Biochemist: The target is a bacterial thioredoxin-like fold domain-containing protein, with this sequence: MKQLCILFLILFQMSCSNLSPAEQELRKTIDKHLCYDLLETVRQGNTFLTLEELRQQYDYLSVVYLQNGCRPCYPKFIEWQQMADSLHYPDNYSVLFVIQGNSYEGFMNEVLNIDYVKDRYYIIMDPEFKFLEANKDIPRWIIDALVLIDAENKIMMVRAPWLNEKIA

The starting minibinder is: MTYDEAYEEVLRQAPPDVARILREGREALDAVARRNGGLTKREEDAFFYFLFLAQMSIVQGEPNLAEVVELAKFFFLEILQ

Co-folded model of the target and the binder:
């Protein structure tokens, strides 16, 4: 019994030895559900809709997590808007910004002090960190990346430009 | 737009190391299509989003371009499993 347990531990470690912890975490996130049913009403500029209404319009969403008061978050929000204007998207794709903070107006005032943006994409304010709490089984560095979800809210892809530093 | 047309467009924009990664992804997709006599909608969509993430990274001038596209390919190949 002791020898079988030791052998099992050795085999388990050998099967994992070729992947970094970050690569193992990425592999585990494929097809996990991204939870957002605790979030409030979605907005696109001055147009409000439910999350259910949003999901009926799009088969795929990139979910981008930002925080109000985070200085790099305002240029990142602007970059997404400008990049979207330069790329051809399928009609069944959009972007959902989940923004931690109390004040949409406060966030947008900081954005508009930097550059003009269109009301192309969707925004949810998350003042109580409900998004992070609902998704605490997903590593935070993956949440901070760009997370693509399918129509069942399952994670399909993650874009993390800084990943090489974590993998290496 | 077909996934083949999208593939050729992104490939045209790609530097050589990214082009290699894109071709590897396309070869995997084609292998699945041959084995199964076609592709599911999810498999085709995964390939579109692999191409889309690659194109986004090229347009943004991403400093870690090949590595970012390798990550996109990694997710794509996992979906093909």
């Amino acid at each position: 019994m002791k020898q079988l347990c030791i052998l099992f531990l050795i085999l388990f470690q050998m099967s994992c030895s070729n992947l970094s912890p970050a690569e193992q975490e990425l592999r585990k996130t494929i097809d996990k559900h991204l939870c957002y049913d605790l979030l409030e009403t979605v907005r696109q500029g001055n147009t409000f809709l439910t999350l259910e209404e949003l999901r009926q319009q799009y088969d795929y969403l990139s979910v981008v997590y930002l925080q109000n008061g985070c200085r790099p978050c305002y240029p990142k929000f602007i970059e997404w808007q400008q990049m979207a204007d330069s790329l051809h998207y399928p009609d069944n794709y959009s972007v959902l910004f989940v923004i931690q903070g109390n004040s949409y107006e406060g966030f947008m005032n900081e954005v508009l002090n930097i550059d003009y943006v269109k009301d192309r994409y969707y925004i949810i304010m998350d003042p109580e960190f409900k998004f992070l709490e609902a998704n605490k089984d997903i590593p935070r560095w993956i949440i901070d990346a760009l997370v693509l979800i399918d129509a069942e809210n399952k994670i399909m892809m993650v874009r993390a430009p800084w990943l090489n530093e974590k993998i290496a | 737009m077909t996934y083949d047309e999208a593939y050729e467009e992104v490939l045209r924009q790609a530097p050589p190391d990214v082009a290699r990664i894109l071709r590897e992804g396309r070869e995997a997709l084609d292998a699945v299509a041959r084995r199964n006599g076609g592709l599911t909608k999810r498999e085709e969509d995964a390939f579109f989003y692999f191409l889309f993430l690659a194109q986004m990274s090229i347009v943004q001038g991403e400093p870690n371009l090949a590595e970012v596209v390798e990550l996109a390919k990694f997710f794509f190949l996992e979906i093909l499993q």

Structural biologist: All structures and effects on binding discussed here are computed, not measured.

Biochemist: The first candidate carries F52Y, in the binder's third helix. How does it fare?

Structural biologist: It ranks worse than the starting design, which remains our reference. Binder F52 rests against target L87, Y89 and Y93. The added hydroxyl may be hard to accommodate among those largely nonpolar side chains, but Y52 cannot be placed reliably in the model, so that is conjecture.

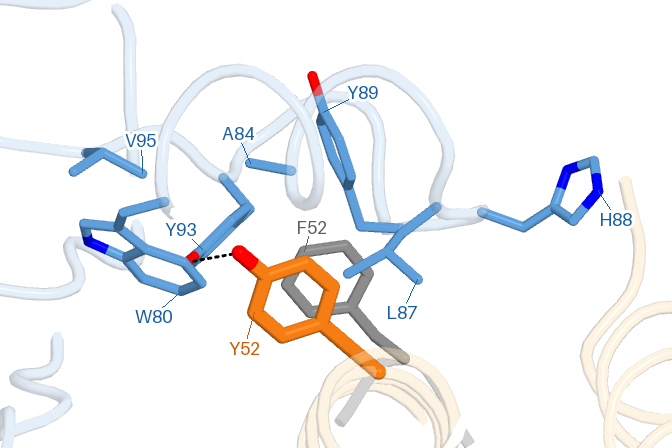
F52Y, with the old side chain in gray, the new one in orange, and target residues including L87, Y89 and Y93 in blue. In every panel, a dashed line is a polar contact in that particular model; a bond that most other predictions lack is treated as absent in the text.

Biochemist: What about F75Q, in the fourth helix?

Structural biologist: Predicted affinity rises sharply, and this candidate becomes the reference. Like phenylalanine, glutamine lies against target L26, I30, M157 and V158, but its amide also forms a hydrogen bond to the backbone of V158. The likely advantage is that it satisfies a polar backbone group within an otherwise greasy patch.

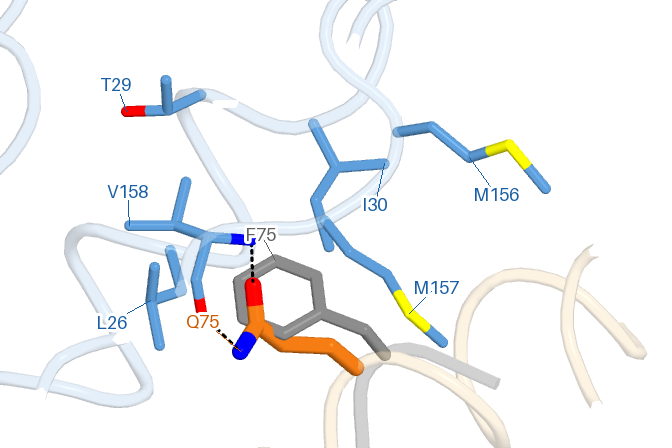
F75Q among target L26, I30, M157 and V158.

Biochemist: And if that position changes again, with Q75L?

Structural biologist: The candidate ranks far worse, so Q75 stays. Leucine touches the same target residues but cannot make the hydrogen bond. Elsewhere, binder F48 gains contact with target Y89, and binder E78 loses contact with target I30. With both phenylalanine and leucine well behind glutamine, the polar tip seems to be what matters.

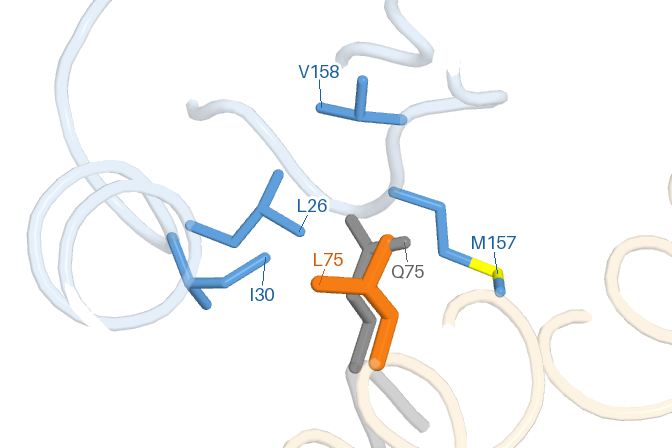
Q75L with target L26, I30, M157 and V158.

Biochemist: What does A46L do in the third helix?

Structural biologist: It is predicted to be harmless, with no real gain, and is not kept. Alanine only grazes target M156 and M157, whereas leucine settles against M156. Meanwhile, binder R42 loses a salt bridge to target D31, and binder I79 loses contact with target M157. Those losses may cancel the added packing.

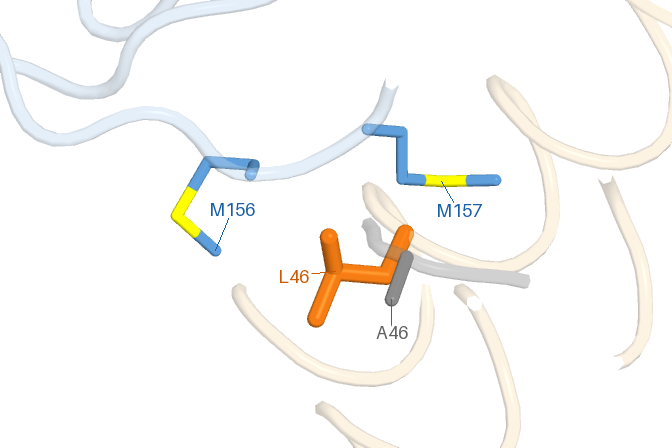
A46L beside target M156 and M157.

Biochemist: How does Q60R, farther along that helix, compare?

Structural biologist: It ranks about level with the reference, which keeps Q60. Glutamine hydrogen bonds to target E79 and R159 and leans on M83. Arginine retains the M83 contact and forms a salt bridge with E79, but it also brings a positive charge close to R159. Attraction and repulsion plausibly offset each other.

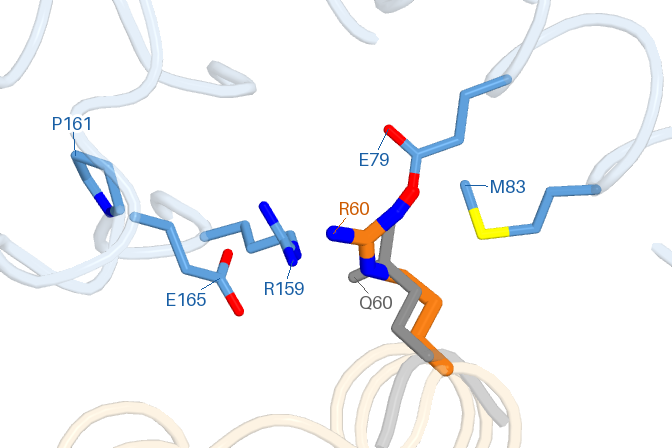
Q60R near target E79, M83 and R159.

Biochemist: What happens with V68S, in the fourth helix?

Structural biologist: This candidate outperforms the reference in silico and replaces it. Valine has no consistent partner on the target, while the serine hydroxyl hydrogen bonds to target W162. The third helix adjusts too: binder D45, F48 and Y49 gain contacts with target Y89, binder F52 loses target W80 and Y89, and binder Q55 loses target L87. The benefit could come from the new bond, the rearrangement or both.

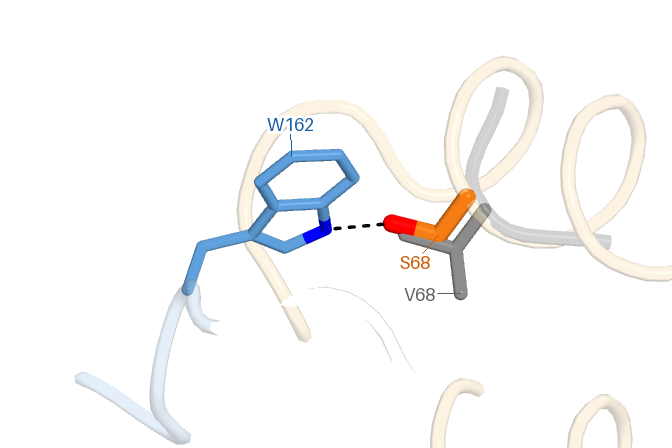
V68S beside target W162.

Biochemist: Back in the third helix, what is the effect of R42A?

Structural biologist: Predicted affinity falls steeply, so R42 stays. Arginine forms salt bridges with target D31 and D150 and lies against M156. Alanine, short and uncharged, merely brushes target Y60. The binder also shifts on the target, gaining some packing but losing hydrogen bonds from its D45 and Y49 to target Y89 and S62, respectively. This suggests that the arginine helps anchor the whole helix.

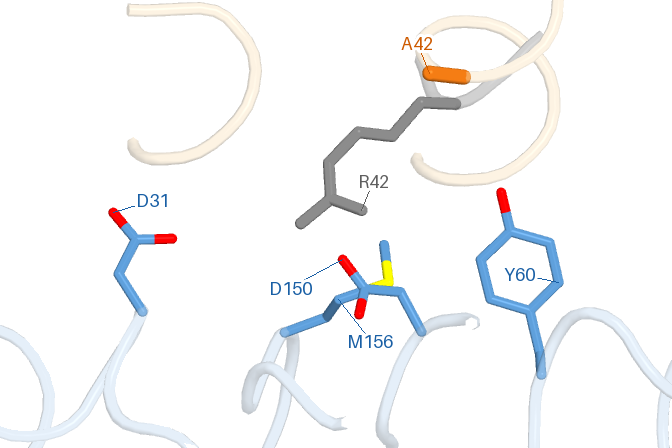
R42A with target D31, Y60, D150 and M156.

Biochemist: And D45P, about one turn along?

Structural biologist: That mutation is predicted to be harmful and is dropped. Aspartate packs against target Y60 and hydrogen bonds to it, and also has a backbone hydrogen bond with target Y89. Proline keeps only the packing. It removes a negative charge near target D91, and new contacts appear elsewhere, but these apparently do not compensate. Lacking a backbone amide hydrogen, proline may also disturb the helix.

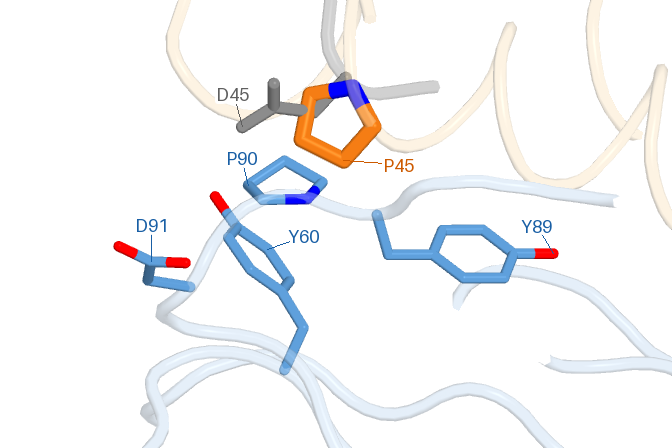
D45P near target Y60, Y89, P90 and D91.

Biochemist: How does E78D, in the fourth helix, turn out?

Structural biologist: It underperforms in silico, and the reference keeps E78. Both acids form a salt bridge with target R27, but only the longer glutamate also packs against R27 and I30. Other contacts reshuffle, including the loss of the bridge between binder R42 and target D31. Side-chain length therefore seems to matter even when charge is preserved.

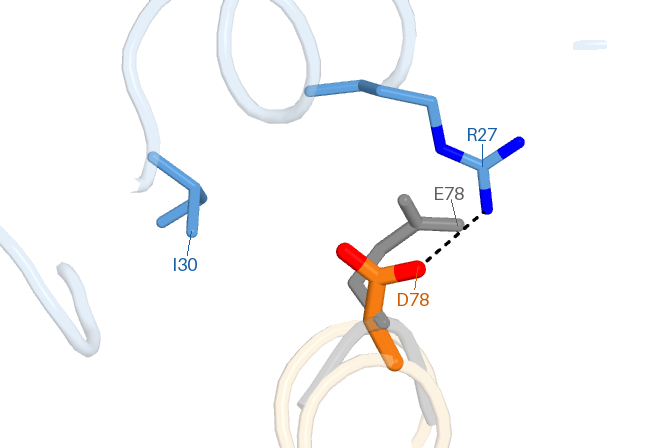
E78D beside target R27 and I30.

Biochemist: What about A6K, in the first helix?

Structural biologist: It ranks far better and becomes the reference, keeping Q75 and S68. Alanine makes no lasting contact with the target, whereas lysine reaches the backbone of target H88 and donates a hydrogen bond. The binder repositions, bringing its Y49, F50 and F52 against target Y60, M157 and Y89, respectively. In exchange, binder D45 and F48 lose target Y89, and binder R42 leaves target M156. The large gain may reflect this new seating as well as the bond itself.

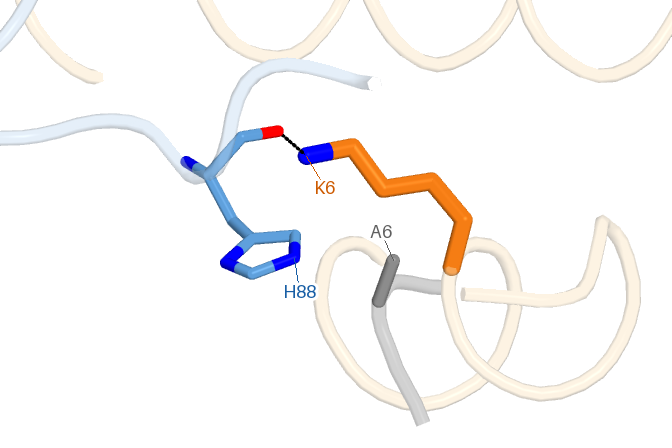
A6K beside target H88.

Biochemist: What comes of F48Y, in the third helix?

Structural biologist: Predicted affinity is essentially unchanged, so F48 remains. Either ring rests on target P90, a common pairing for aromatic side chains. The hydroxyl finds no partner on the target and appears to cost little.

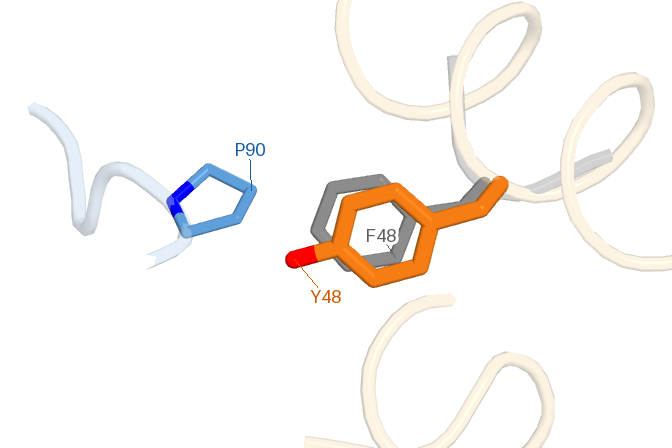
F48Y beside target P90.

Biochemist: And Y49I, at the neighboring position?

Structural biologist: The candidate ranks worse and is set aside. Tyrosine sits against target Y60, Y93 and L148. Isoleucine keeps Y60 and L148 but trades Y93 for M156 and M157. Elsewhere, binder R42 regains target M156, and binder E78 loses its packing with target R27. A flat ring probably fits between the target tyrosines better than a short, branched side chain.

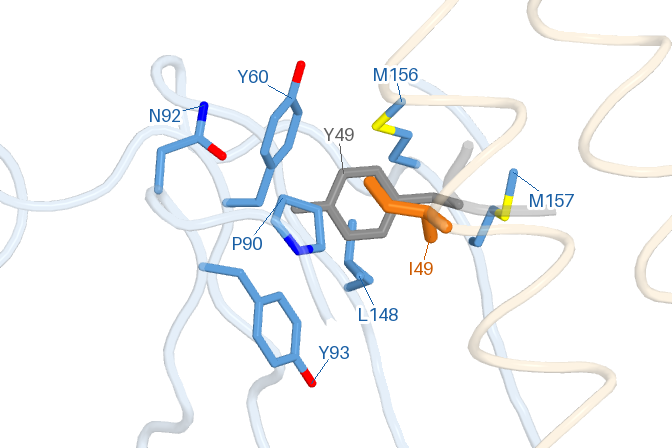
Y49I among target Y60, Y93, L148, M156 and M157.

Biochemist: How does Y49F compare with the reference?

Structural biologist: It ranks about the same, and Y49 is retained. Phenylalanine preserves the contacts with target Y60, Y93 and L148 and adds P90, while binder F48 picks up target Y89. Taken with the isoleucine result, this suggests that the ring does the work and the hydroxyl is dispensable.

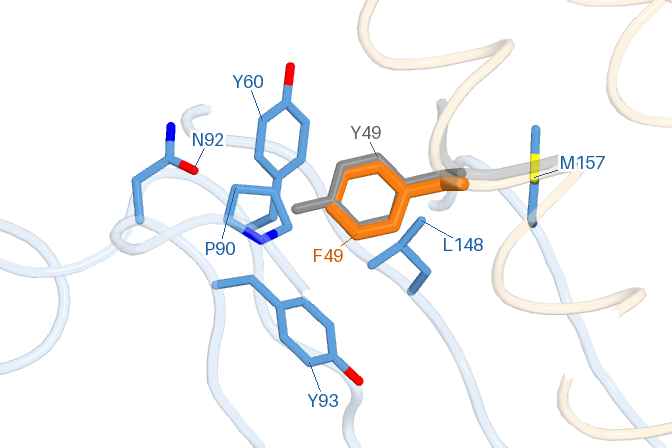
Y49F among target Y60, P90, Y93 and L148.

Biochemist: What does F52I do, one turn farther on?

Structural biologist: Predicted affinity falls, so the reference stands. Phenylalanine spans target L87, Y89 and Y93, while isoleucine reaches only Y89, which binder M56 now touches as well. Isoleucine branches right next to the backbone, a shape that may suit this helical site poorly.

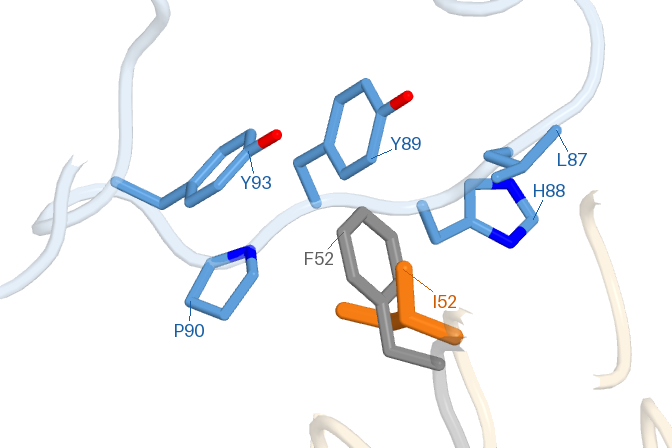
F52I near target L87, Y89 and Y93.

Biochemist: What about L71D, in the fourth helix?

Structural biologist: It is predicted to be harmful and is not carried forward. Leucine makes a hydrophobic contact with target L26. Aspartate gives that up and only skims target N164. The probable cost is lost packing, along with a charge that has no salt-bridge partner on the target.

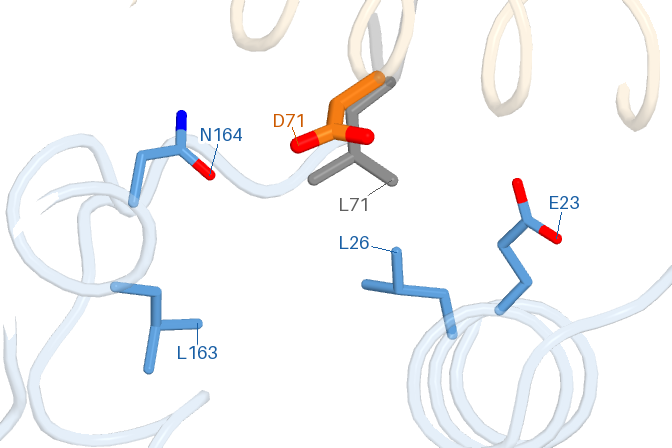
L71D with target E23, L26, L163 and N164.

Biochemist: And F52L, in the third helix?

Structural biologist: This candidate ranks roughly even with the reference, which keeps F52. Of target L87, Y89 and Y93, leucine retains only Y93, so the contacts alone do not explain why it is tolerated when isoleucine is not. Its branch lies farther from the backbone, which may be easier on the helix.

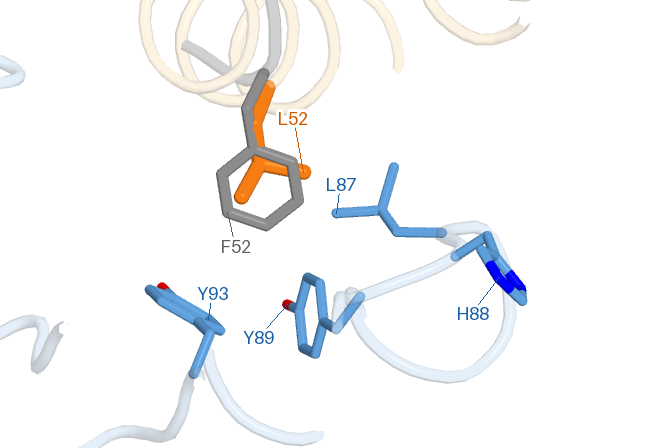
F52L near target L87, Y89 and Y93.

Biochemist: Which design ranks best overall?

Structural biologist: The one combining A6K, V68S and F75Q. It ranks far better than the start, and its interface is predicted with confidence. Its sequence is: MTYDEKYEEVLRQAPPDVARILREGREALDAVARRNGGLTKREEDAFFYFLFLAQMSIVQGEPNLAESVELAKFQFLEILQ

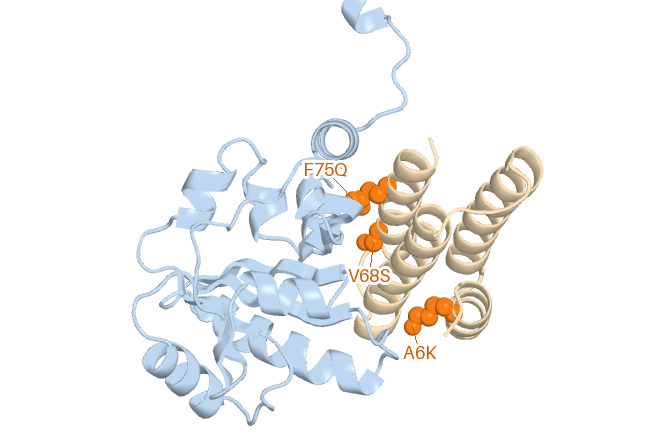
The whole final complex, with the target in pale blue, the binder in pale orange, and the side chains changed by A6K, V68S and F75Q as orange spheres.

Biochemist: So what does this target want from a binder?

Structural biologist: The predictions favor hydrophobic packing from the third and fourth helices, supported by well-placed polar groups. The largest effects involve binder Q75 and K6, which hydrogen bond to the target backbone at V158 and H88, and binder R42, which pairs with target D31 and D150. Serine is favored over valine at binder position 68, although its bond to target W162 is not evident in the final model.

For packing, the binder does best with an aromatic ring at 49, phenylalanine or leucine at 52, and leucine at 71. Its D45 supplies a hydrogen bond to target Y60, and its E78 offers both charge and reach at target R27 and I30. Binder positions 46, 48 and 60 tolerate the alternatives tried, without benefit.

The predictions argue against putting phenylalanine or leucine at binder position 75, shortening R42 or E78, placing proline at 45, or introducing aspartate at 71. They also disfavor isoleucine at 49 or 52 and tyrosine at 52, where side chains of broadly similar chemistry are not always interchangeable.